An arginine on a β-strand, lying between a hydrophobic patch and a cluster of acidic side chains, marked the binding site on the target, a lipocalin-like protein from Pontibacter. The binder was a 121-residue nanobody, numbered here sequentially rather than by an antibody scheme. All structures and outcomes were computed by structure prediction, and none was measured experimentally.

Target sequence: MDLLIEDGYYLSDGHKHIDWHAGLKFESTNYIAFWFKKNNVVNYAAKDGITVFDKNEFVSEGEYKLNDETTTIYIDRGGKFEVKRTFIVIQKGQIMDENDEIYIYKLWN

Starting nanobody: QVQLQESGGGLVQAGGSLRLSCAASRSIPGVFFYNWYRQPPGMQRELVATIWSDGYTTYADSVKGRFTISRDRARNTVYLQMNSLKPEDTGVYYCNARAYRRGRGGTEDYWGQGTQVTVSS

The two are predicted to dock like this:
């Protein structure tokens, strides 16, 4: 069952951050991406202002478990400081987090 | 090089509130997420809350609905708003950030020194 696509990555919608400092407006947008691989490996990457990711930028690693349509990413599973992130697979190439935000599949360049 | 410093801890009565701050000495490029951990007396450190660089948040079951993690990028600061505090929330609270290691690949963790929270009955 190929609910998660392996030949690409899932890209966040972006987190727009606006701040005011001394009357000046500062804006940035942060993106995070997830690359689901075989053997339940997932790598992730994050950048400001850029929506295109290369494979070598996915320097952090976790594992995932797909149960029915729910996938959970585990960082440092079995360690003291396990970090988790959960998605529902909406359709092929589209996942949604617990805040109803949609993440769209992107092909490798 | 980057230093994380927690503040805002103290003594509070059960049912009260505290807001912890975790200030970075400068912007951390390529951050993936920030965590708050706590270490109760005589126990191991445990994860309390996470905020990912895209704003996604998660919480330990014991604090859901009472604690809120947030981030102010301009001030390089992460907050933990703690409401409806209980004696079992007592412990040393630590801030952590994980970022990509610029120039070398891989990841790097940054830790603060901790701030004490004591909740009296």

That arginine, Arg85, formed a salt bridge with Asp54 of the starting nanobody and lay against its Trp52 and Tyr56, all in CDR2. The binder's CDR1 covered target Tyr44, its CDR3 reached Val59, Ser60 and Asp76, and its framework rested on Phe81. Each candidate was built from the current lead, initially this design, and compared with it.

The first candidate, Tyr56Trp/Tyr100Met, was far inferior by the score. Binder Tyr56 had hydrogen-bonded to target Glu98 and the Thr86 backbone, and Tyr100 in CDR3 had rested on Val59. Tryptophan lacks the hydroxyl and methionine the ring, but the complex could not be modelled confidently, so neither loss could be singled out.

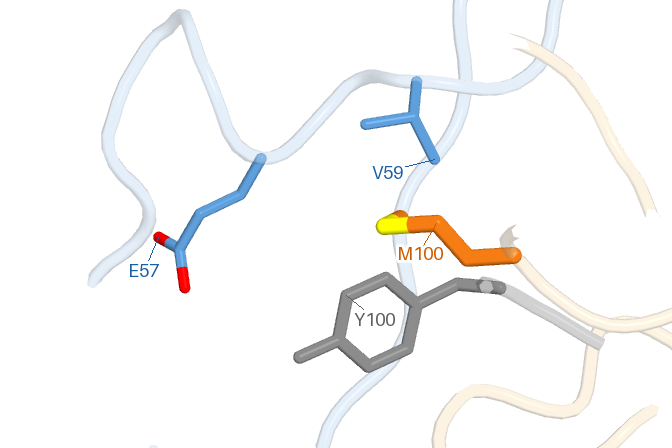
Tyr100Met, laid onto the earlier pose near target Glu57 and Val59, with the old side chain gray, the new one orange and target residues blue. Throughout, dashed lines are the polar contacts of just the one model drawn; the description keeps to bonds found in a majority of the models.

Tyr56Trp/Arg98Tyr/Tyr100Met was a better predicted binder and became the current lead. Binder Trp56 lay against target Arg85, Glu98 and Asn99 without the former hydrogen bonds, and Met100 kept the contact with Val59. In CDR3, position 98 exchanged a salt bridge with Asp76 for packing against Ile75 and Arg77. Binder Phe33 moved from Tyr44 to Arg77, Tyr37 and Arg45 left Phe81, and Tyr37 gained a hydrogen bond to Glu82. Only Arg98Tyr distinguished this candidate from the first, so it made the difference in this background. A neutral ring plausibly suited target Ile75 and Arg77 better than a positive charge did.

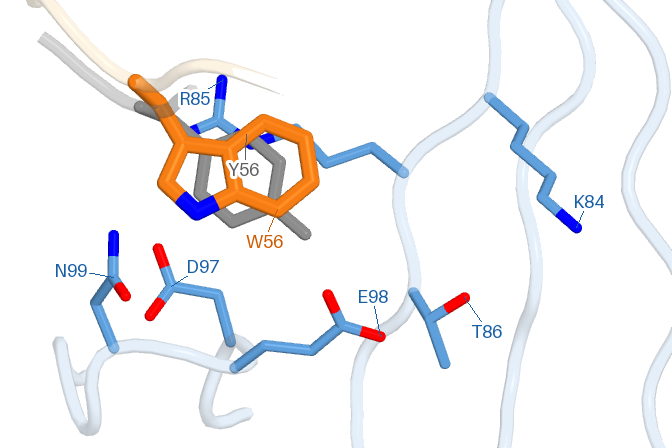
Tyr56Trp near target Arg85, Asp97, Glu98 and Asn99.

Thr50Trp/Asp54Ala/Tyr98Phe was a much poorer predicted binder, with no reliable placement. Alanine could not retain the salt bridge from binder Asp54 to target Arg85, although it removed a like charge near Glu101. Tryptophan added bulk in CDR2 where Thr50 had only grazed target Val83, and position 98 lost its hydroxyl. The effects could not be separated.

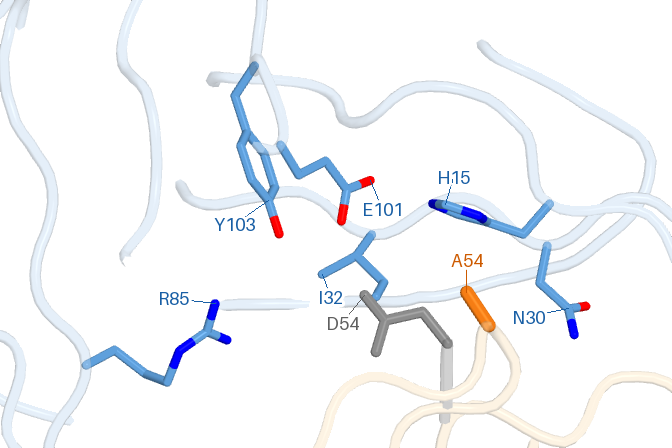
Asp54Ala near target His15, Asn30, Ile32, Arg85 and Glu101.

With Trp52Tyr/Trp56Tyr/Tyr98Arg, the candidate was greatly inferior by the score, and its pose was uncertain. Binder Trp52 had spanned target Phe34, Tyr44, Ile75, Val83 and Arg85, a largely hydrophobic surface that a smaller ring may have covered less well. The two reversions also gave up the indole at 56 and returned a positive charge to the neighbourhood of target Arg77.

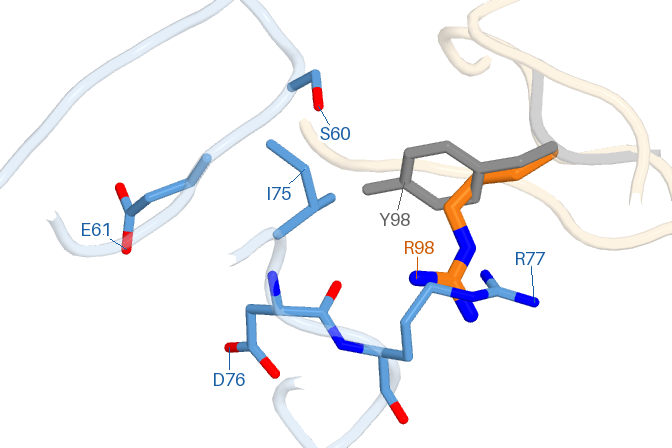
Tyr98Arg, laid onto the earlier pose near target Ile75, Asp76 and Arg77.

Thr50Arg/Asp109Asn gave a far poorer predicted binder that the model could not dock convincingly. Asp109 in CDR3 had formed a salt bridge with target Arg77. Neutralising it while placing an arginine beside target Val83 made the binder more positive near that basic residue, which may have been unfavourable.

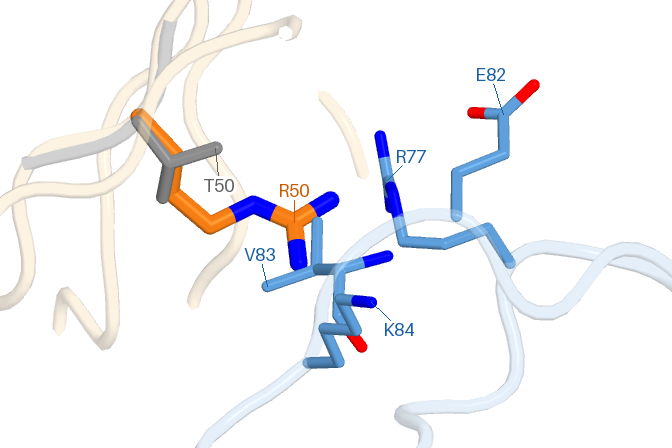
Thr50Arg, laid onto the earlier pose near target Arg77, Glu82 and Val83.

Trp52Tyr/Tyr98Lys was markedly inferior by the score. Both binder rings had touched target Ile75, and here one shrank while the other became a flexible cation near Arg77. Either change could have accounted for the absence of a dependable pose.

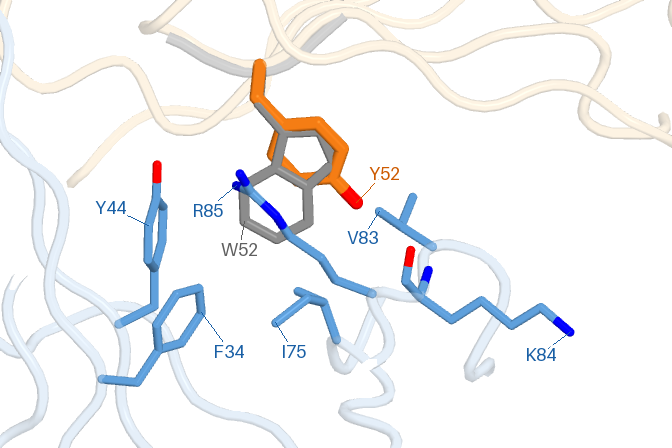
Trp52Tyr, laid onto the earlier pose near target Phe34, Tyr44, Ile75, Val83 and Arg85.

The CDR2 pair Ser53Arg/Asp54Asn was a much poorer predicted binder, with its orientation unresolved. Binder Ser53 had hydrogen-bonded to target Asn30. Asparagine kept roughly the shape of Asp54 but not its charge, so the loop turned from negative to positive beside target Arg85, a likely penalty.

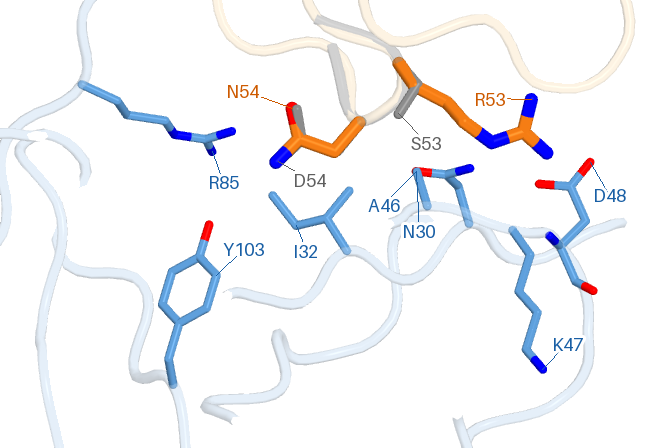
Ser53Arg/Asp54Asn, laid onto the earlier pose near target Asn30, Ile32, Asp48 and Arg85.

Trp52Tyr/Trp56Tyr proved far inferior by the score and yielded no trustworthy complex. Both binder tryptophans had lain against target Arg85, whose flat, charged group can pair well with an indole. Tyr98 was retained this time, so shrinking the CDR2 rings together was enough to produce a large decline.

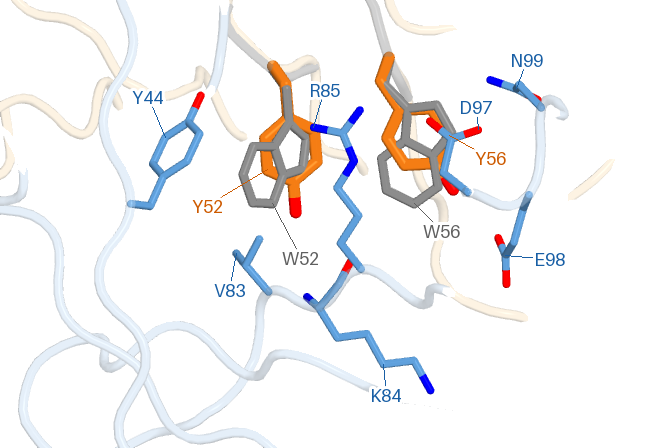
Trp52Tyr/Trp56Tyr, laid onto the earlier pose near target Tyr44, Val83, Arg85 and Glu98.

Ser53Thr/Asp54Gln was also a much poorer predicted binder. Threonine preserved a hydroxyl that might have reached target Asn30, and glutamine remained polar, yet the placement was unreliable. Loss of the salt bridge to target Arg85 was again a plausible cause.

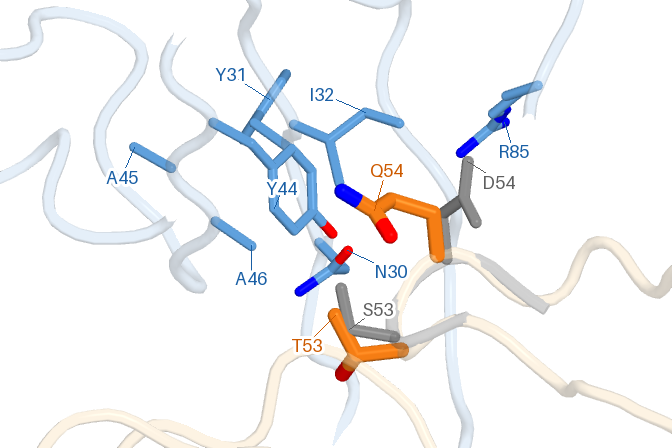
Ser53Thr/Asp54Gln, laid onto the earlier pose near target Asn30, Ile32 and Arg85.

By the score, Trp52Tyr/Ser53Gly/Asp54Gly was greatly inferior, and no clear binding mode emerged. It reduced the binder's ring over target Val83 and removed the side chains that had engaged Asn30 and Arg85. Adjacent glycines may also have loosened CDR2.

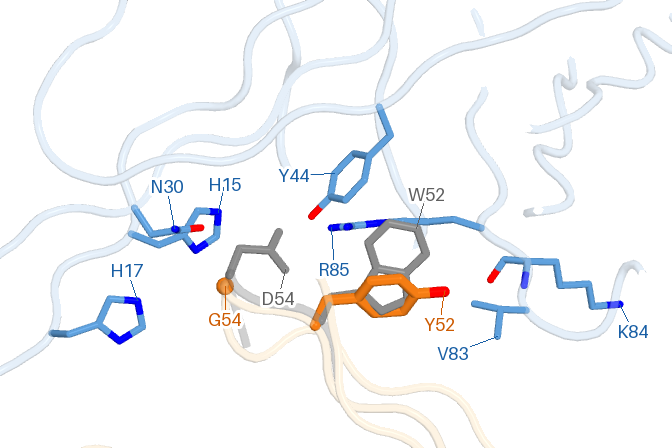
Trp52Tyr and Asp54Gly, laid onto the earlier pose near target Asn30, Tyr44, Val83 and Arg85.

In CDR3, Met100Phe/Thr107Ile/Asp109Gln produced a far poorer predicted binder with a doubtful pose. Binder Met100 and Thr107 had both touched target Val59, and the added hydrophobic bulk brought no evident benefit. Like asparagine earlier, glutamine at 109 removed the charge that had paired with target Arg77.

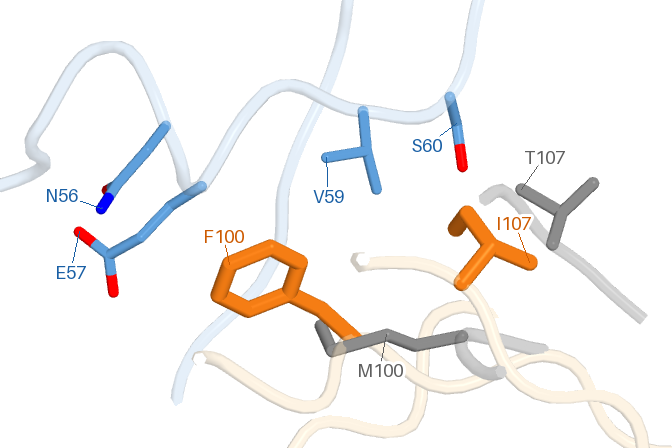
Met100Phe and Thr107Ile near target Glu57, Val59 and Ser60.

In CDR1, Phe32Pro/Phe33Trp was markedly inferior by the score and could not be positioned with confidence. Binder Phe32 had covered target Tyr44, Ala45, Val59 and Ser60, while Phe33 sat among Ile75, Arg77 and Val83. Proline may have distorted the loop, or tryptophan may have overfilled the space at 33.

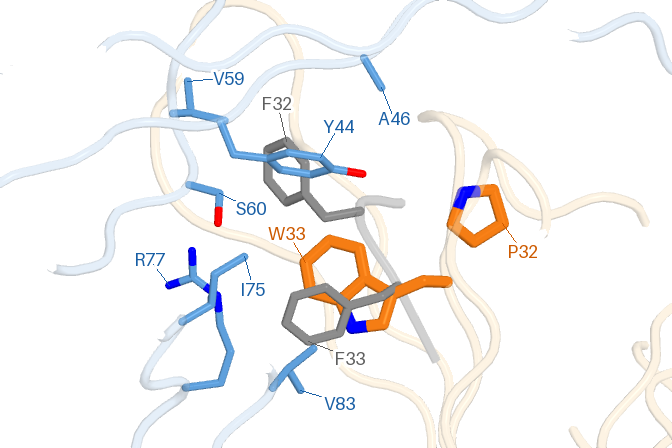
Phe32Pro/Phe33Trp near target Tyr44, Val59, Ser60, Ile75, Arg77 and Val83.

The candidate carrying Trp52Tyr/Tyr98Arg/Met100Phe was a much poorer predicted binder, again lacking a credible pose. It repeated the smaller ring on the target's hydrophobic patch and the cation near Arg77. Any gain from phenylalanine against target Val59 did not compensate.

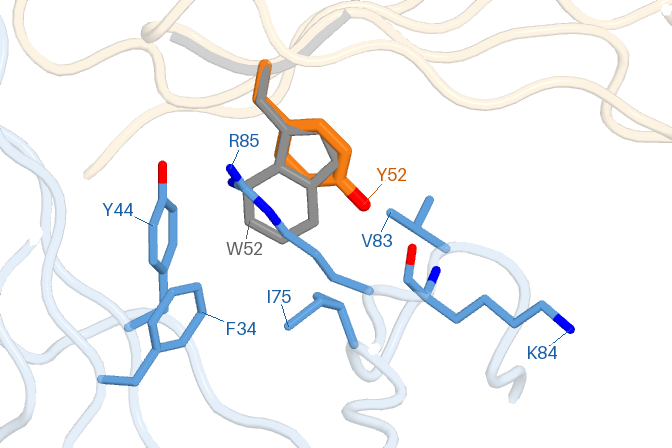
Trp52Tyr, laid onto the earlier pose near target Phe34, Tyr44, Ile75 and Val83.

Ile28Leu/Trp52Tyr/Met100Arg was far inferior by the score, and its docking remained uncertain. Ile28 in CDR1 had made no consistent contact, whereas arginine at 100 brought a charge toward hydrophobic target Val59. The recurring declines with binder Tyr52 suggested a need for tryptophan there, although that substitution was never isolated.

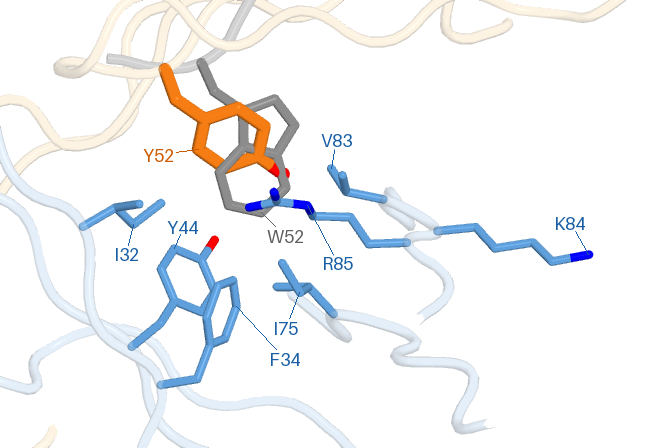
Trp52Tyr near target Ile32, Phe34, Tyr44, Val83 and Arg85.

Phe32Lys/Trp56Leu/Gly106Thr gave a much poorer predicted binder and no well-defined complex. A cation replaced the binder's ring over target Tyr44, leucine removed the aromatic face against Arg85, and threonine may have constrained CDR3 where Gly106 had brushed Val59. No single cause could be assigned.

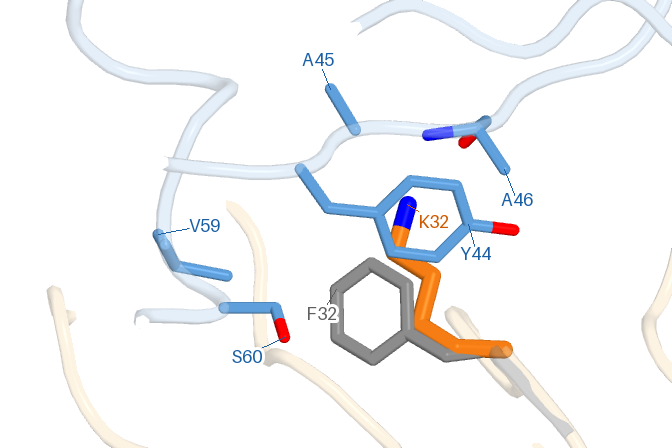
Phe32Lys, laid onto the earlier pose near target Tyr44, Ala45, Val59 and Ser60.

Ser53Leu/Gly105Ser was greatly inferior by the score, without a secure placement. Leucine could not form the side-chain hydrogen bond from binder Ser53 to target Asn30. Gly105 had made no lasting contact, though its flexibility may have mattered to CDR3. The contacts did not clearly explain so large a decline.

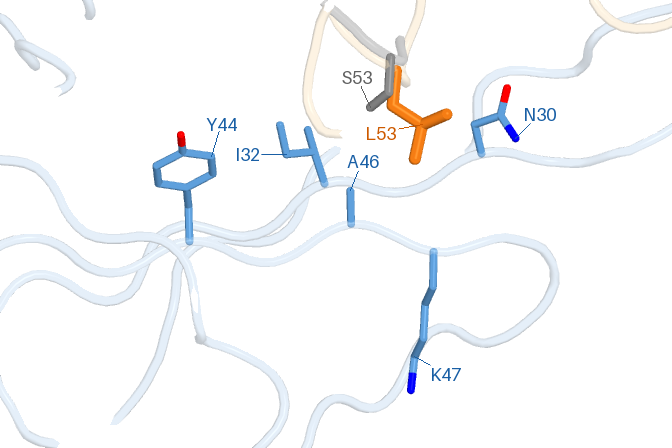
Ser53Leu near target Asn30, Ile32, Tyr44 and Ala46.

Phe32Glu/Ser53Trp was superior by the score and became the current lead. Binder Glu32 still lay against target Tyr44 and now hydrogen-bonded to it and to Ser60, suggesting that their hydroxyls suited a carboxylate, which neither proline nor lysine offered. Trp53 traded the hydrogen bond to Asn30 for packing on Ala46, showing that the bond was dispensable here. Nearby, binder Asp54 shifted its packing from His15 to Asn30, while Trp56 gained His15 and a hydrogen bond to Asp97. Thr107 lost its contact with target Val59. Neither substitution could be credited alone.

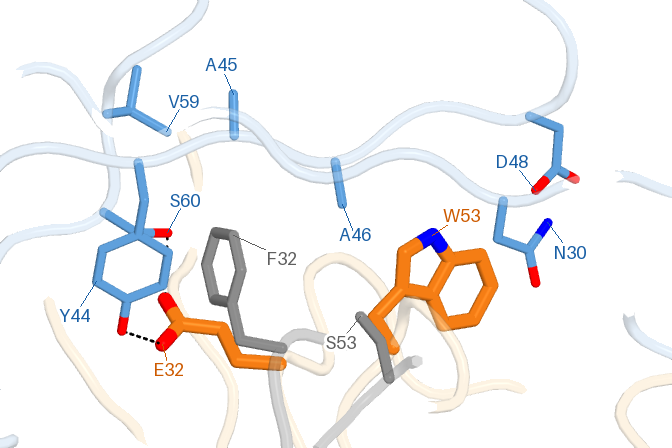
Phe32Glu/Ser53Trp near target Asn30, Tyr44, Ala46 and Ser60.

Phe33Tyr/Asn35Asp in CDR1 was a far poorer predicted binder, and the model no longer placed it reliably. Tyrosine added a hydroxyl where binder Phe33 had sat among target Ile75, Arg77 and Val83, and aspartate added a charge where Asn35 had only skimmed the latter two. Burying either polar group may have cost more than any attraction to Arg77 returned.

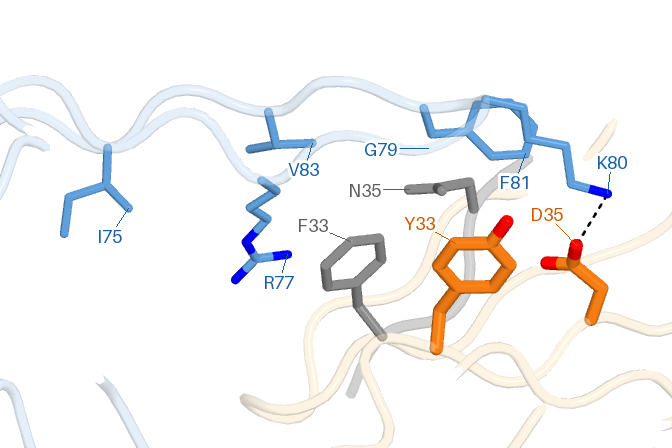
Phe33Tyr/Asn35Asp near target Ile75, Arg77, Phe81 and Val83.

The best design overall carried Phe32Glu/Ser53Trp/Tyr56Trp/Arg98Tyr/Tyr100Met. It was a far better predicted binder than the starting nanobody, and its interface was modelled with confidence.

Final nanobody: QVQLQESGGGLVQAGGSLRLSCAASRSIPGVEFYNWYRQPPGMQRELVATIWWDGWTTYADSVKGRFTISRDRARNTVYLQMNSLKPEDTGVYYCNAYAMRRGRGGTEDYWGQGTQVTVSS

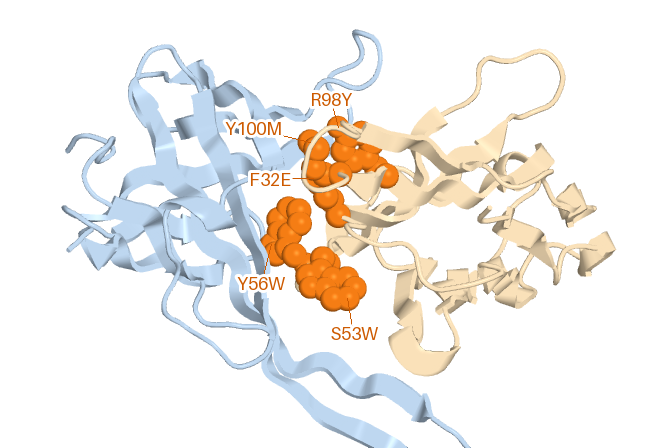
The final complex, with the target pale blue, the binder pale orange and side chains that differ from the start shown as orange spheres.

The predictions favoured an aromatic core of binder Trp52, Phe33 and Tyr98 over the target surface formed by Tyr44, Ile75, Arg77 and Val83. The target's arginines had acidic partners, with Arg85 paired to binder Asp54 and flanked by Trp52 and Trp56, and Arg77 paired to Asp109. At the edge, the favoured combination was a carboxylate at binder position 32 for target Tyr44 and Ser60, an indole at 53 against Ala46, and methionine at 100 beside Ser60. Framework Arg73, which was never varied, formed salt bridges with target Asp19 and Asp48.

The predictions disfavoured candidates that shrank binder Trp52, neutralised Asp54 or Asp109, enlarged Thr50 or Phe33, or placed a cation at 98 once Trp56 and Met100 were present. Because substitutions came in groups, most of these preferences were inferences. The best supported was for tyrosine over arginine at binder position 98, against target Ile75 and Arg77.